# Mutating an antibody Fv against a DUF3850 domain-containing protein from Eubacteriales

Target sequence: MKLHELKILPKFYEKVTSGEKRFEIRKDDRHFKVGDLIRLSEFDNDYTGRDCLFEIIYKLDGGNYGLEKGYCILSIKPYRTDTYLGLTR

Starting Fv, numbered sequentially along each chain: VH: QVQLVESGGGVVQPGRSLRLSCAASGFTVSSYNMHWVRQAPGKGLEWVAIITFVEAKKYYADSVKGRFTISRDNSKNTLHLQMNSLRAEDTAIYYCARMTNLVIRGITPYMIDVWGQGTTVTVSS VL: QSVLTQPPSVSEAPRQRVTISCSGSSSNSRHPSLNWYQQFPGKAPKLLIYYYNIRPSGVSDRFSGSKSGTSASLAISGLQSEDEAYYYCAAIHTIEGYAVFGGGTKLTVL

Co-folded model of the target and the binder:
Amino acid sequence: MKLHELKILPKFYEKVTSGEKRFEIRKDDRHFKVGDLIRLSEFDNDYTGRDCLFEIIYKLDGGNYGLEKGYCILSIKPYRTDTYLGLTR
Amino acid sequence: QVQLVESGGGVVQPGRSLRLSCAASGFTVSSYNMHWVRQAPGKGLEWVAIITFVEAKKYYADSVKGRFTISRDNSKNTLHLQMNSLRAEDTAIYYCARMTNLVIRGITPYMIDVWGQGTTVTVSS
Amino acid sequence: QSVLTQPPSVSEAPRQRVTISCSGSSSNSRHPSLNWYQQFPGKAPKLLIYYYNIRPSGVSDRFSGSKSGTSASLAISGLQSEDEAYYYCAAIHTIEGYAVFGGGTKLTVL
């Protein structure tokens, strides 16, 4: 399991944390693997201070379906453990 | 119930070594970033070391780098701190601490959410 | 280099409101998460506020946190004698995950 550090625009940050956007399209320069973690850090000319951990649950390699070779689509879900702090709802 | 219990503190002479242990219950140590934090008598909290759950990366405060080694034993669910070449300024209560990685309200807050009660290390001649 | 500066002490009368400040050097490559811890003498620290202003379950609503520019504040309203303790702000550096603590503030209830 590896942790990958990636930047994301504020508009997409809102979409991935809300659950509306459940994927990332990235150049596969990091050798992403299913089971790895991604830290998506909100960035707009500088880091805003928000970031969120996601788990890669599926990877589609490029070269088919109109996706450029060397890119991949990553299905992601928020990284979660059962909360001790009672803040899940 | 989540708990951390430190042991292995004591009184030692400068230049000697000690090994601290931290027994975790109610959670798996290898699933969290784990820390050692110390507090000298009458002083504030000072971060000492971290071992990350991803890839077991280890980072140290400059004051202990090269002398202290953080590690974990996944089979015993314990965290450890090997302290070599101890100095008088290492005298402190040493706390074992867990950092949560939970996503809460669209953020990962990165907080130490569980502390042990500490074990006292006294380095004196 | 992240440094968190707190006043060494604050004091206030019972039932009043006190504010403890926490200011850091501006390292803007990453924005650390800022937390507050309460420590009674002889006891381990306890998480009081995380991510600037969120209270964990079981923490009284008399405690609140805020952020203003490069500073953060812990406010305690309705002061009680059991609030006498040391209060630490702490930040986590997101790249390496290490923690930085303020020097701590001793709260005295007059």

Every structure and effect on binding here is a computational prediction, and none is measured.

## Trial 1: heavy-chain I107T

Ile107 lies in CDR-H3, and its contacts are unknown because the starting design has no reliably modelled position on the target. Would the I107T variant bind less well than this first template?

Result: No, it is predicted to bind better. Thr107 rests against target Arg50 and hydrogen-bonds to the backbone of target Asp51. A small polar side chain probably suits this charged stretch better than a purely hydrophobic one. I107T enters the template.

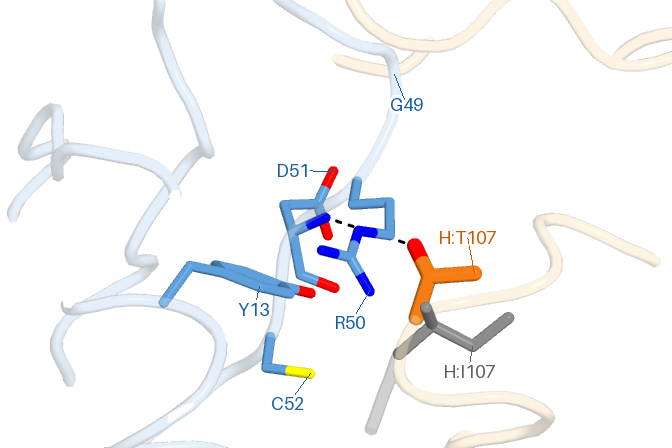
Heavy-chain I107T near target Arg50 and Asp51, with the old side chain gray, the new one orange and target residues blue. The close-ups each come from a single predicted structure, whose polar contacts are dashed; the discussion ignores those that don't recur across predictions.

## Trial 2: heavy-chain P109A and light-chain T94S

Heavy-chain Pro109, in CDR-H3, has no stable contact with the target, and light-chain Thr94, in CDR-L3, only grazes target Arg39. How should this pair rate as a change to binding?

Result: Beneficial, by prediction. Neither position gains a contact, but the Fv shifts. Heavy-chain Tyr32 reaches target Thr81 and Asp82, and heavy-chain Phe53 reaches target Met1, while heavy-chain Thr107 and Thr108 lose contacts along target Arg50 and Asp51. Removing proline may let the loop settle differently, though the two effects cannot be separated. Both mutations are kept.

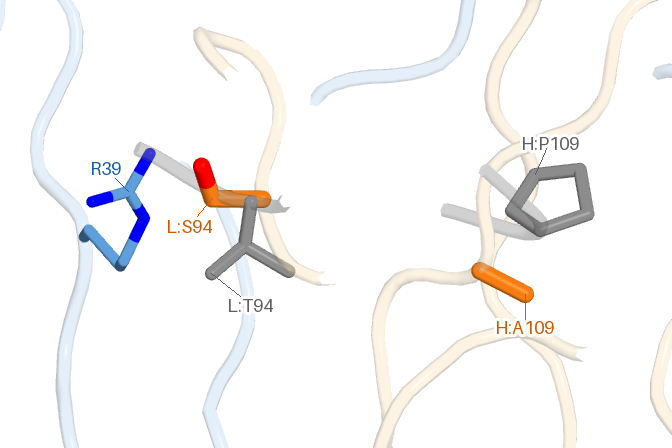
Light-chain T94S and heavy-chain P109A with target Arg39, the old binder overlaid on the new pose.

## Trial 3: heavy-chain Y32H

Tyr32, in CDR-H1, lies against target Thr81 and hydrogen-bonds to the backbone of target Asp82. What happens to affinity when Y32H is introduced?

Result: Predicted affinity falls sharply. His32 only brushes target Thr81 and misses the Asp82 bond, while light-chain contacts with target Thr48 and Leu85 also disappear. Histidine may be too short to stand in for tyrosine. The template keeps Tyr32.

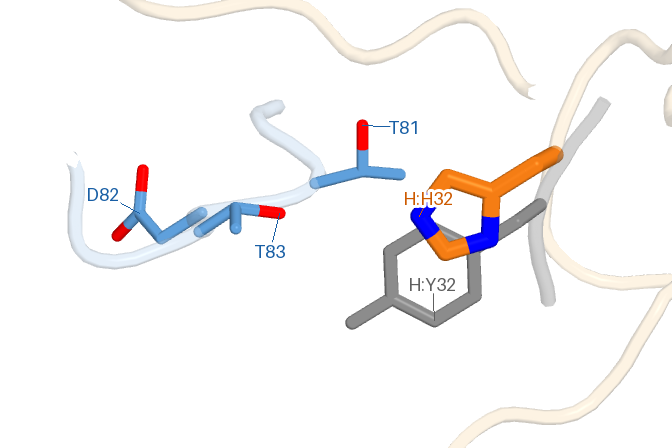
Heavy-chain Y32H beside target Thr81, Asp82 and Thr83.

## Trial 4: heavy-chain F53Y

Phe53, in CDR-H2, sits against target Met1, Leu37 and Tyr79. Could F53Y boost binding?

Result: No, computed binding is much weaker. Tyr53 touches the same residues, and heavy-chain Tyr110 gains a hydrogen bond to target Arg39, but light-chain Arg30 loses its salt bridges to target Glu5 and Asp51. The added hydroxyl may be unwelcome in a hydrophobic patch, although the local contacts do not explain so large a drop. Phe53 stays.

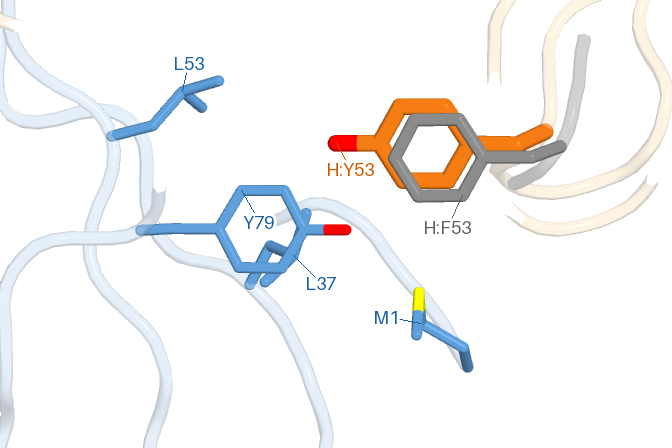
Heavy-chain F53Y among target Met1, Leu37, Leu53 and Tyr79.

## Trial 5: heavy-chain T100G and G106R

Both positions are in CDR-H3. Thr100 hydrogen-bonds to target Thr81 and the Asp82 backbone and touches target Thr83, while Gly106 makes a backbone hydrogen bond to target Tyr13. Would this variant be preferred over the template?

Result: Yes, it is expected to bind better. Arg106 keeps the backbone bond and extends along a target helix, forming a salt bridge with Glu14, hydrogen-bonding to Thr17 and the Glu14 backbone, and lying against Thr17 and Ser18. Gly100 gives up threonine's hydrogen bonds. A long, positive side chain beside glutamate is a plausible source of the gain, but neither mutation is tested alone. Both are carried forward.

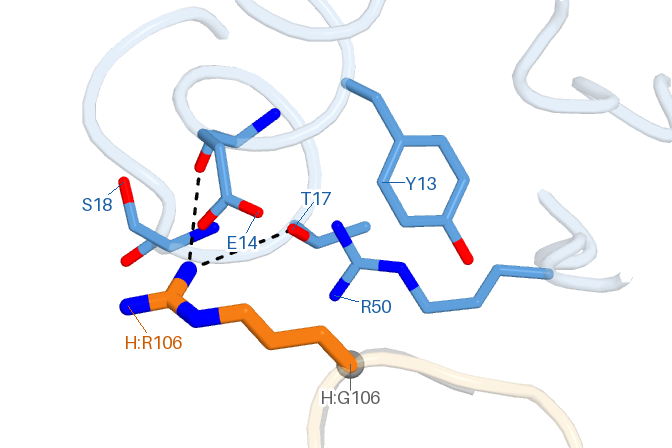
Heavy-chain G106R beside target Tyr13, Glu14, Thr17 and Ser18.

## Trial 6: light-chain S29K and P56E

Ser29, in CDR-L1, skims target Tyr47 and Gly49, and Pro56, in CDR-L2, leans on target Leu85. Would this variant bind less well than the template?

Result: Yes, far less well in the prediction. Lys29 makes only glancing contacts with target Asp46, Tyr47 and Thr48, and Glu56 holds no lasting contact. Heavy-chain Val2 and Tyr32 also let go of the target loop from Thr81 to Tyr84. Glutamate is probably a poor partner for leucine, though either mutation could be responsible. Neither is kept.

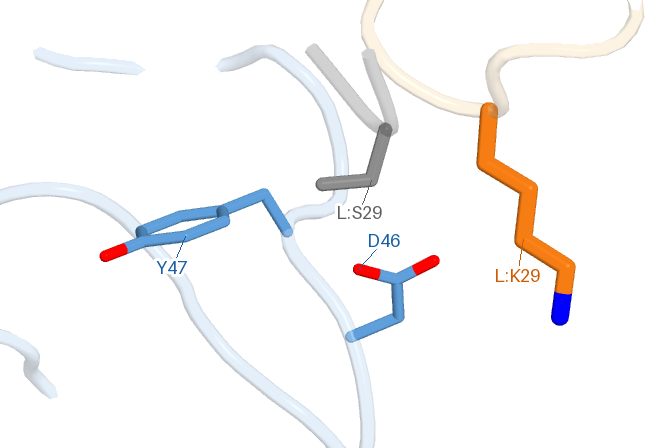
Light-chain S29K near target Asp46 and Tyr47, the old binder overlaid on the new pose.

## Trial 7: heavy-chain N101L

Asn101, in CDR-H3, touches target Tyr79 and hydrogen-bonds to its backbone, while its own backbone bonds to target Thr81. How does N101L rate?

Result: Beneficial, according to the model. Leu101 retains the backbone bonds to Thr81 and nestles among target Leu53, Tyr79, Arg80 and Thr81. The broader nonpolar contact seems to be worth more than asparagine's lost hydrogen bond. N101L joins the template.

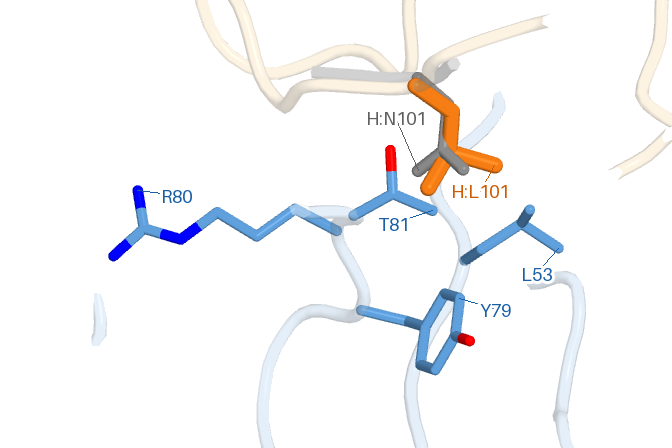
Heavy-chain N101L among target Leu53, Tyr79, Arg80 and Thr81.

## Trial 8: heavy-chain M99E and L101N

Met99, in CDR-H3, makes no consistent target contact, while Leu101 fills the site between target Leu53 and Thr81. What happens to affinity with M99E and a return to Asn101?

Result: Modelled affinity drops steeply. Asn101 contacts only target Thr81, and Glu99 finds no target partner. Heavy-chain Val103 leaves target Cys52, and light-chain Arg30 loses its salt bridge to target Asp51. Losing leucine probably contributes, as trial 7 suggests, but the new charge may also disturb the loop. The template is unchanged.

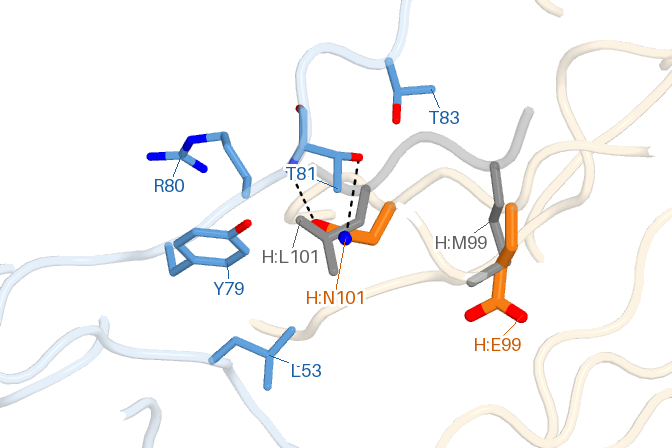
Heavy-chain L101N and M99E with target Leu53, Tyr79, Arg80 and Thr81.

## Trial 9: heavy-chain T108M

Thr108, in CDR-H3, pairs backbone to backbone with target Asp51, touches target Leu53 and hydrogen-bonds to that leucine's backbone. Could T108M strengthen binding?

Result: No, it is predicted to weaken binding greatly. Met108 keeps the Asp51 pairing and contacts target Cys52 and Leu53, but the hydrogen bond to Leu53 is gone. Heavy-chain Leu101 also loses its Tyr79 contact and its backbone pairing with Thr81 on the target. The longer side chain may crowd this part of the interface. Thr108 remains.

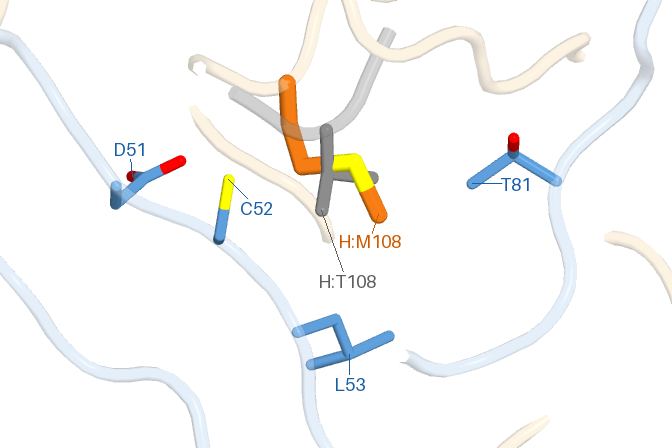
Heavy-chain T108M beside target Asp51, Cys52 and Leu53.

## Trial 10: heavy-chain F53Y and L101D

Phe53 covers target Met1, Leu37 and Tyr79, and Leu101 contacts target Leu53 and Tyr79 through Thr81. Would this double mutant be preferred for engaging the target?

Result: No, the template is predicted to bind better. The Fv shifts, and Tyr53 adds target Arg80 to its neighbors. Asp101 forms a salt bridge with Arg80 but gives up leucine's other contacts, and heavy-chain Tyr32 releases target Thr81 and Asp82. The salt bridge apparently cannot cover these losses, though each mutation's share is unknown. Both are dropped.

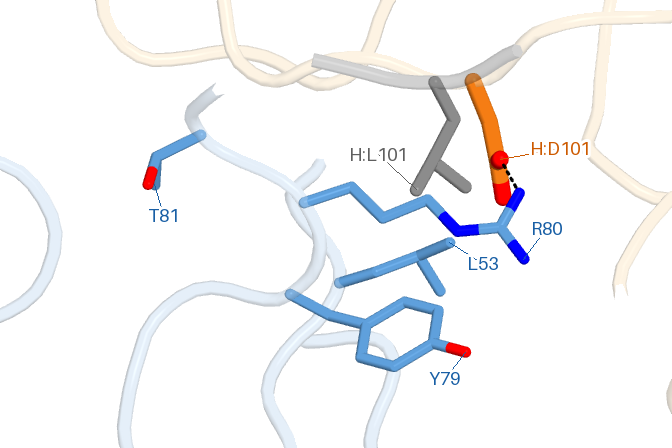
Heavy-chain L101D near target Leu53, Tyr79, Arg80 and Thr81.

## Trial 11: heavy-chain Y32R

Tyr32 still meets target Thr81 and the backbone of target Asp82. Would the Y32R variant bind less well than the template?

Result: Yes, its computed binding is much weaker. Arg32 reproduces both contacts, yet salt bridges from light-chain Arg30 to target Glu5 and from light-chain Glu96 to target Arg39 vanish. The local contacts offer no explanation. Taken with Y32H, this suggests that tyrosine's large, neutral ring matters as well as its reach. Tyr32 is retained.

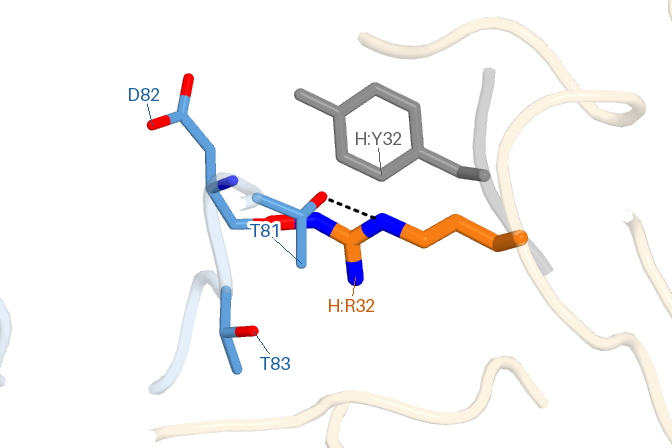
Heavy-chain Y32R beside target Thr81, Asp82 and Thr83.

## Trial 12: light-chain I95W

Ile95, in CDR-L3, rests on target Leu53. How does I95W rate as a change to binding?

Result: Very harmful, by prediction. Trp95 spreads across target Leu3, Arg39 and Leu53, but light-chain Arg30 loses contact with Arg39. Hydrogen bonds from light-chain His31 to target Thr48 and from heavy-chain Arg106 to target Thr17 also break. The bulky ring may gain its contacts by displacing others. Ile95 stays.

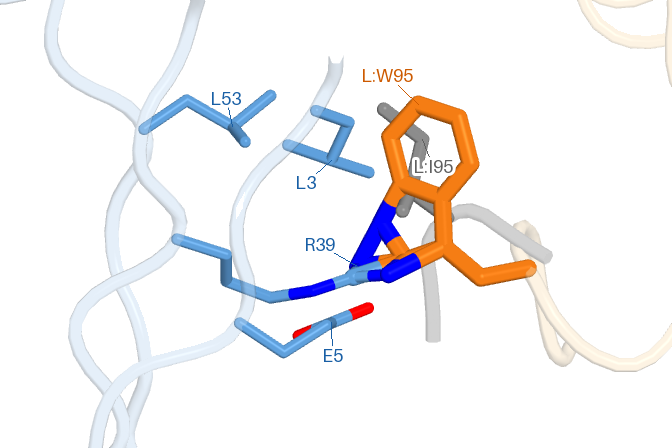
Light-chain I95W near target Leu3, Glu5, Arg39 and Leu53, the old binder overlaid on the new pose.

## Trial 13: heavy-chain T108Y

Thr108 holds the target strand through hydrogen bonds to the backbones of Asp51 and Leu53. What does T108Y do to affinity?

Result: Expected affinity falls a long way. Tyr108 keeps the Asp51 pairing, touches target Cys52 and Leu53, and bonds to the backbones of target Tyr79 and Arg80. As with methionine, however, the Leu53 hydrogen bond goes and heavy-chain Leu101 loosens from target Tyr79 and Thr81. A large residue here probably competes with Leu101 for space. The template keeps Thr108.

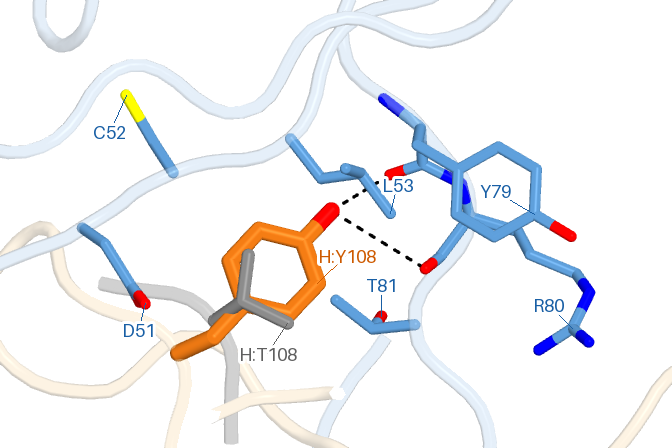
Heavy-chain T108Y with target Asp51, Cys52, Leu53, Tyr79 and Arg80.

## Trial 14: light-chain S94Y

Ser94, in CDR-L3, lies just within reach of target Arg39. Could S94Y improve binding?

Result: No, modelled binding declines. The backbone of Tyr94 hydrogen-bonds to Arg39, but light-chain Arg30 loses both its contact with that residue and its salt bridge to target Glu5, and touches target Tyr47 instead. A small residue at 94 may leave Arg30 the room it needs. Ser94 is kept.

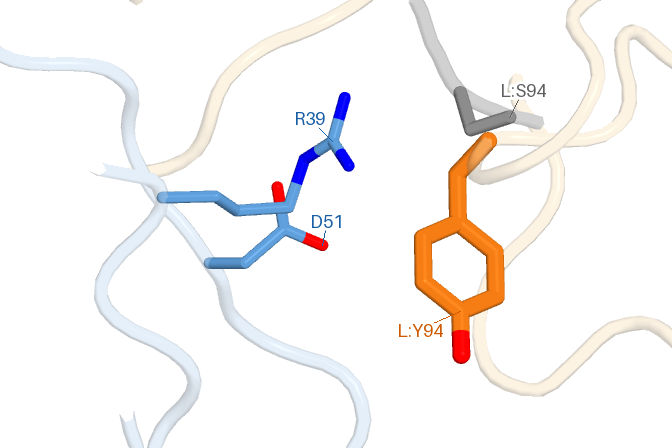
Light-chain S94Y near target Arg39 and Asp51.

## Trial 15: heavy-chain T108M and light-chain N53D

Heavy-chain Thr108 bonds to the target backbone at Asp51 and Leu53, while light-chain Asn53, in CDR-L2, has no persistent target contact. Would this variant be favored over the template?

Result: No, the template is predicted to bind far better. Met108 again lacks the hydrogen bond to target Leu53, and light-chain Asp53 stays out of contact. Light-chain Arg30 loses target Glu5 and Arg39, and light-chain His31 loses its backbone pairing with target Gly49. T108M alone was enough for a large drop, and N53D does not rescue it. Neither is adopted.

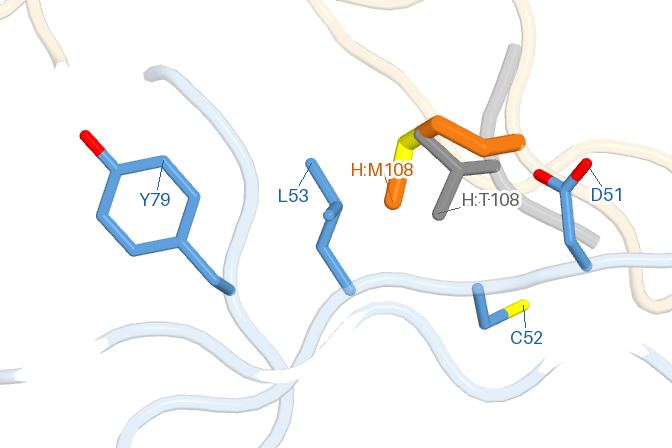
Heavy-chain T108M beside target Asp51, Cys52, Leu53 and Tyr79.

## The final design

The best design is the template from trial 7, carrying heavy-chain T100G, N101L, G106R, I107T and P109A with light-chain T94S. It is predicted to bind far better than the start, with a confidently modelled interface.

Final Fv: VH: QVQLVESGGGVVQPGRSLRLSCAASGFTVSSYNMHWVRQAPGKGLEWVAIITFVEAKKYYADSVKGRFTISRDNSKNTLHLQMNSLRAEDTAIYYCARMGLLVIRRTTAYMIDVWGQGTTVTVSS VL: QSVLTQPPSVSEAPRQRVTISCSGSSSNSRHPSLNWYQQFPGKAPKLLIYYYNIRPSGVSDRFSGSKSGTSASLAISGLQSEDEAYYYCAAIHSIEGYAVFGGGTKLTVL

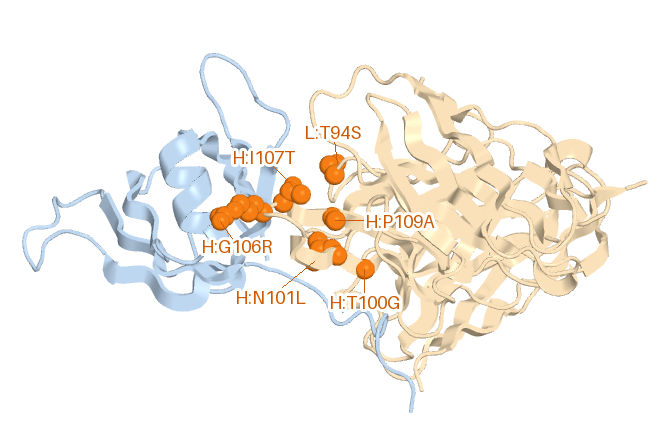
The final complex, with the target pale blue, the binder pale orange and side chains that differ from the start as orange spheres.

## What this target wants from a binder

The predictions favor an interface centered on heavy-chain CDR-H3. They favor leucine at 101, against target Leu53 and Tyr79 through Thr81, and small, hydroxyl-bearing threonines at 107 and 108, along the target backbone from Asp51 to Leu53. Arginine at 106 appears well matched to target Glu14, although it was only tested together with Gly100.

Elsewhere on the heavy chain, the models prefer neutral aromatics: Tyr32 at target Thr81 and Asp82, and Phe53 on the hydrophobic patch of target Met1, Leu37 and Tyr79.

On the light chain, they favor a small residue at 94 and a compact hydrophobic one at 95. Light-chain Arg30 bridges to target Glu5 and Asp51, and light-chain Glu96 to target Arg39, and many weaker variants lose some of these links. Light-chain Leu47, Tyr50 and Pro56 give target Leu85 a largely nonpolar seat.

The predictions argue against bulk at heavy-chain 108 or light-chain 94 and 95, and against added polarity at the hydrophobic sites. A new contact at the mutated residue is often outweighed when established ones are lost elsewhere.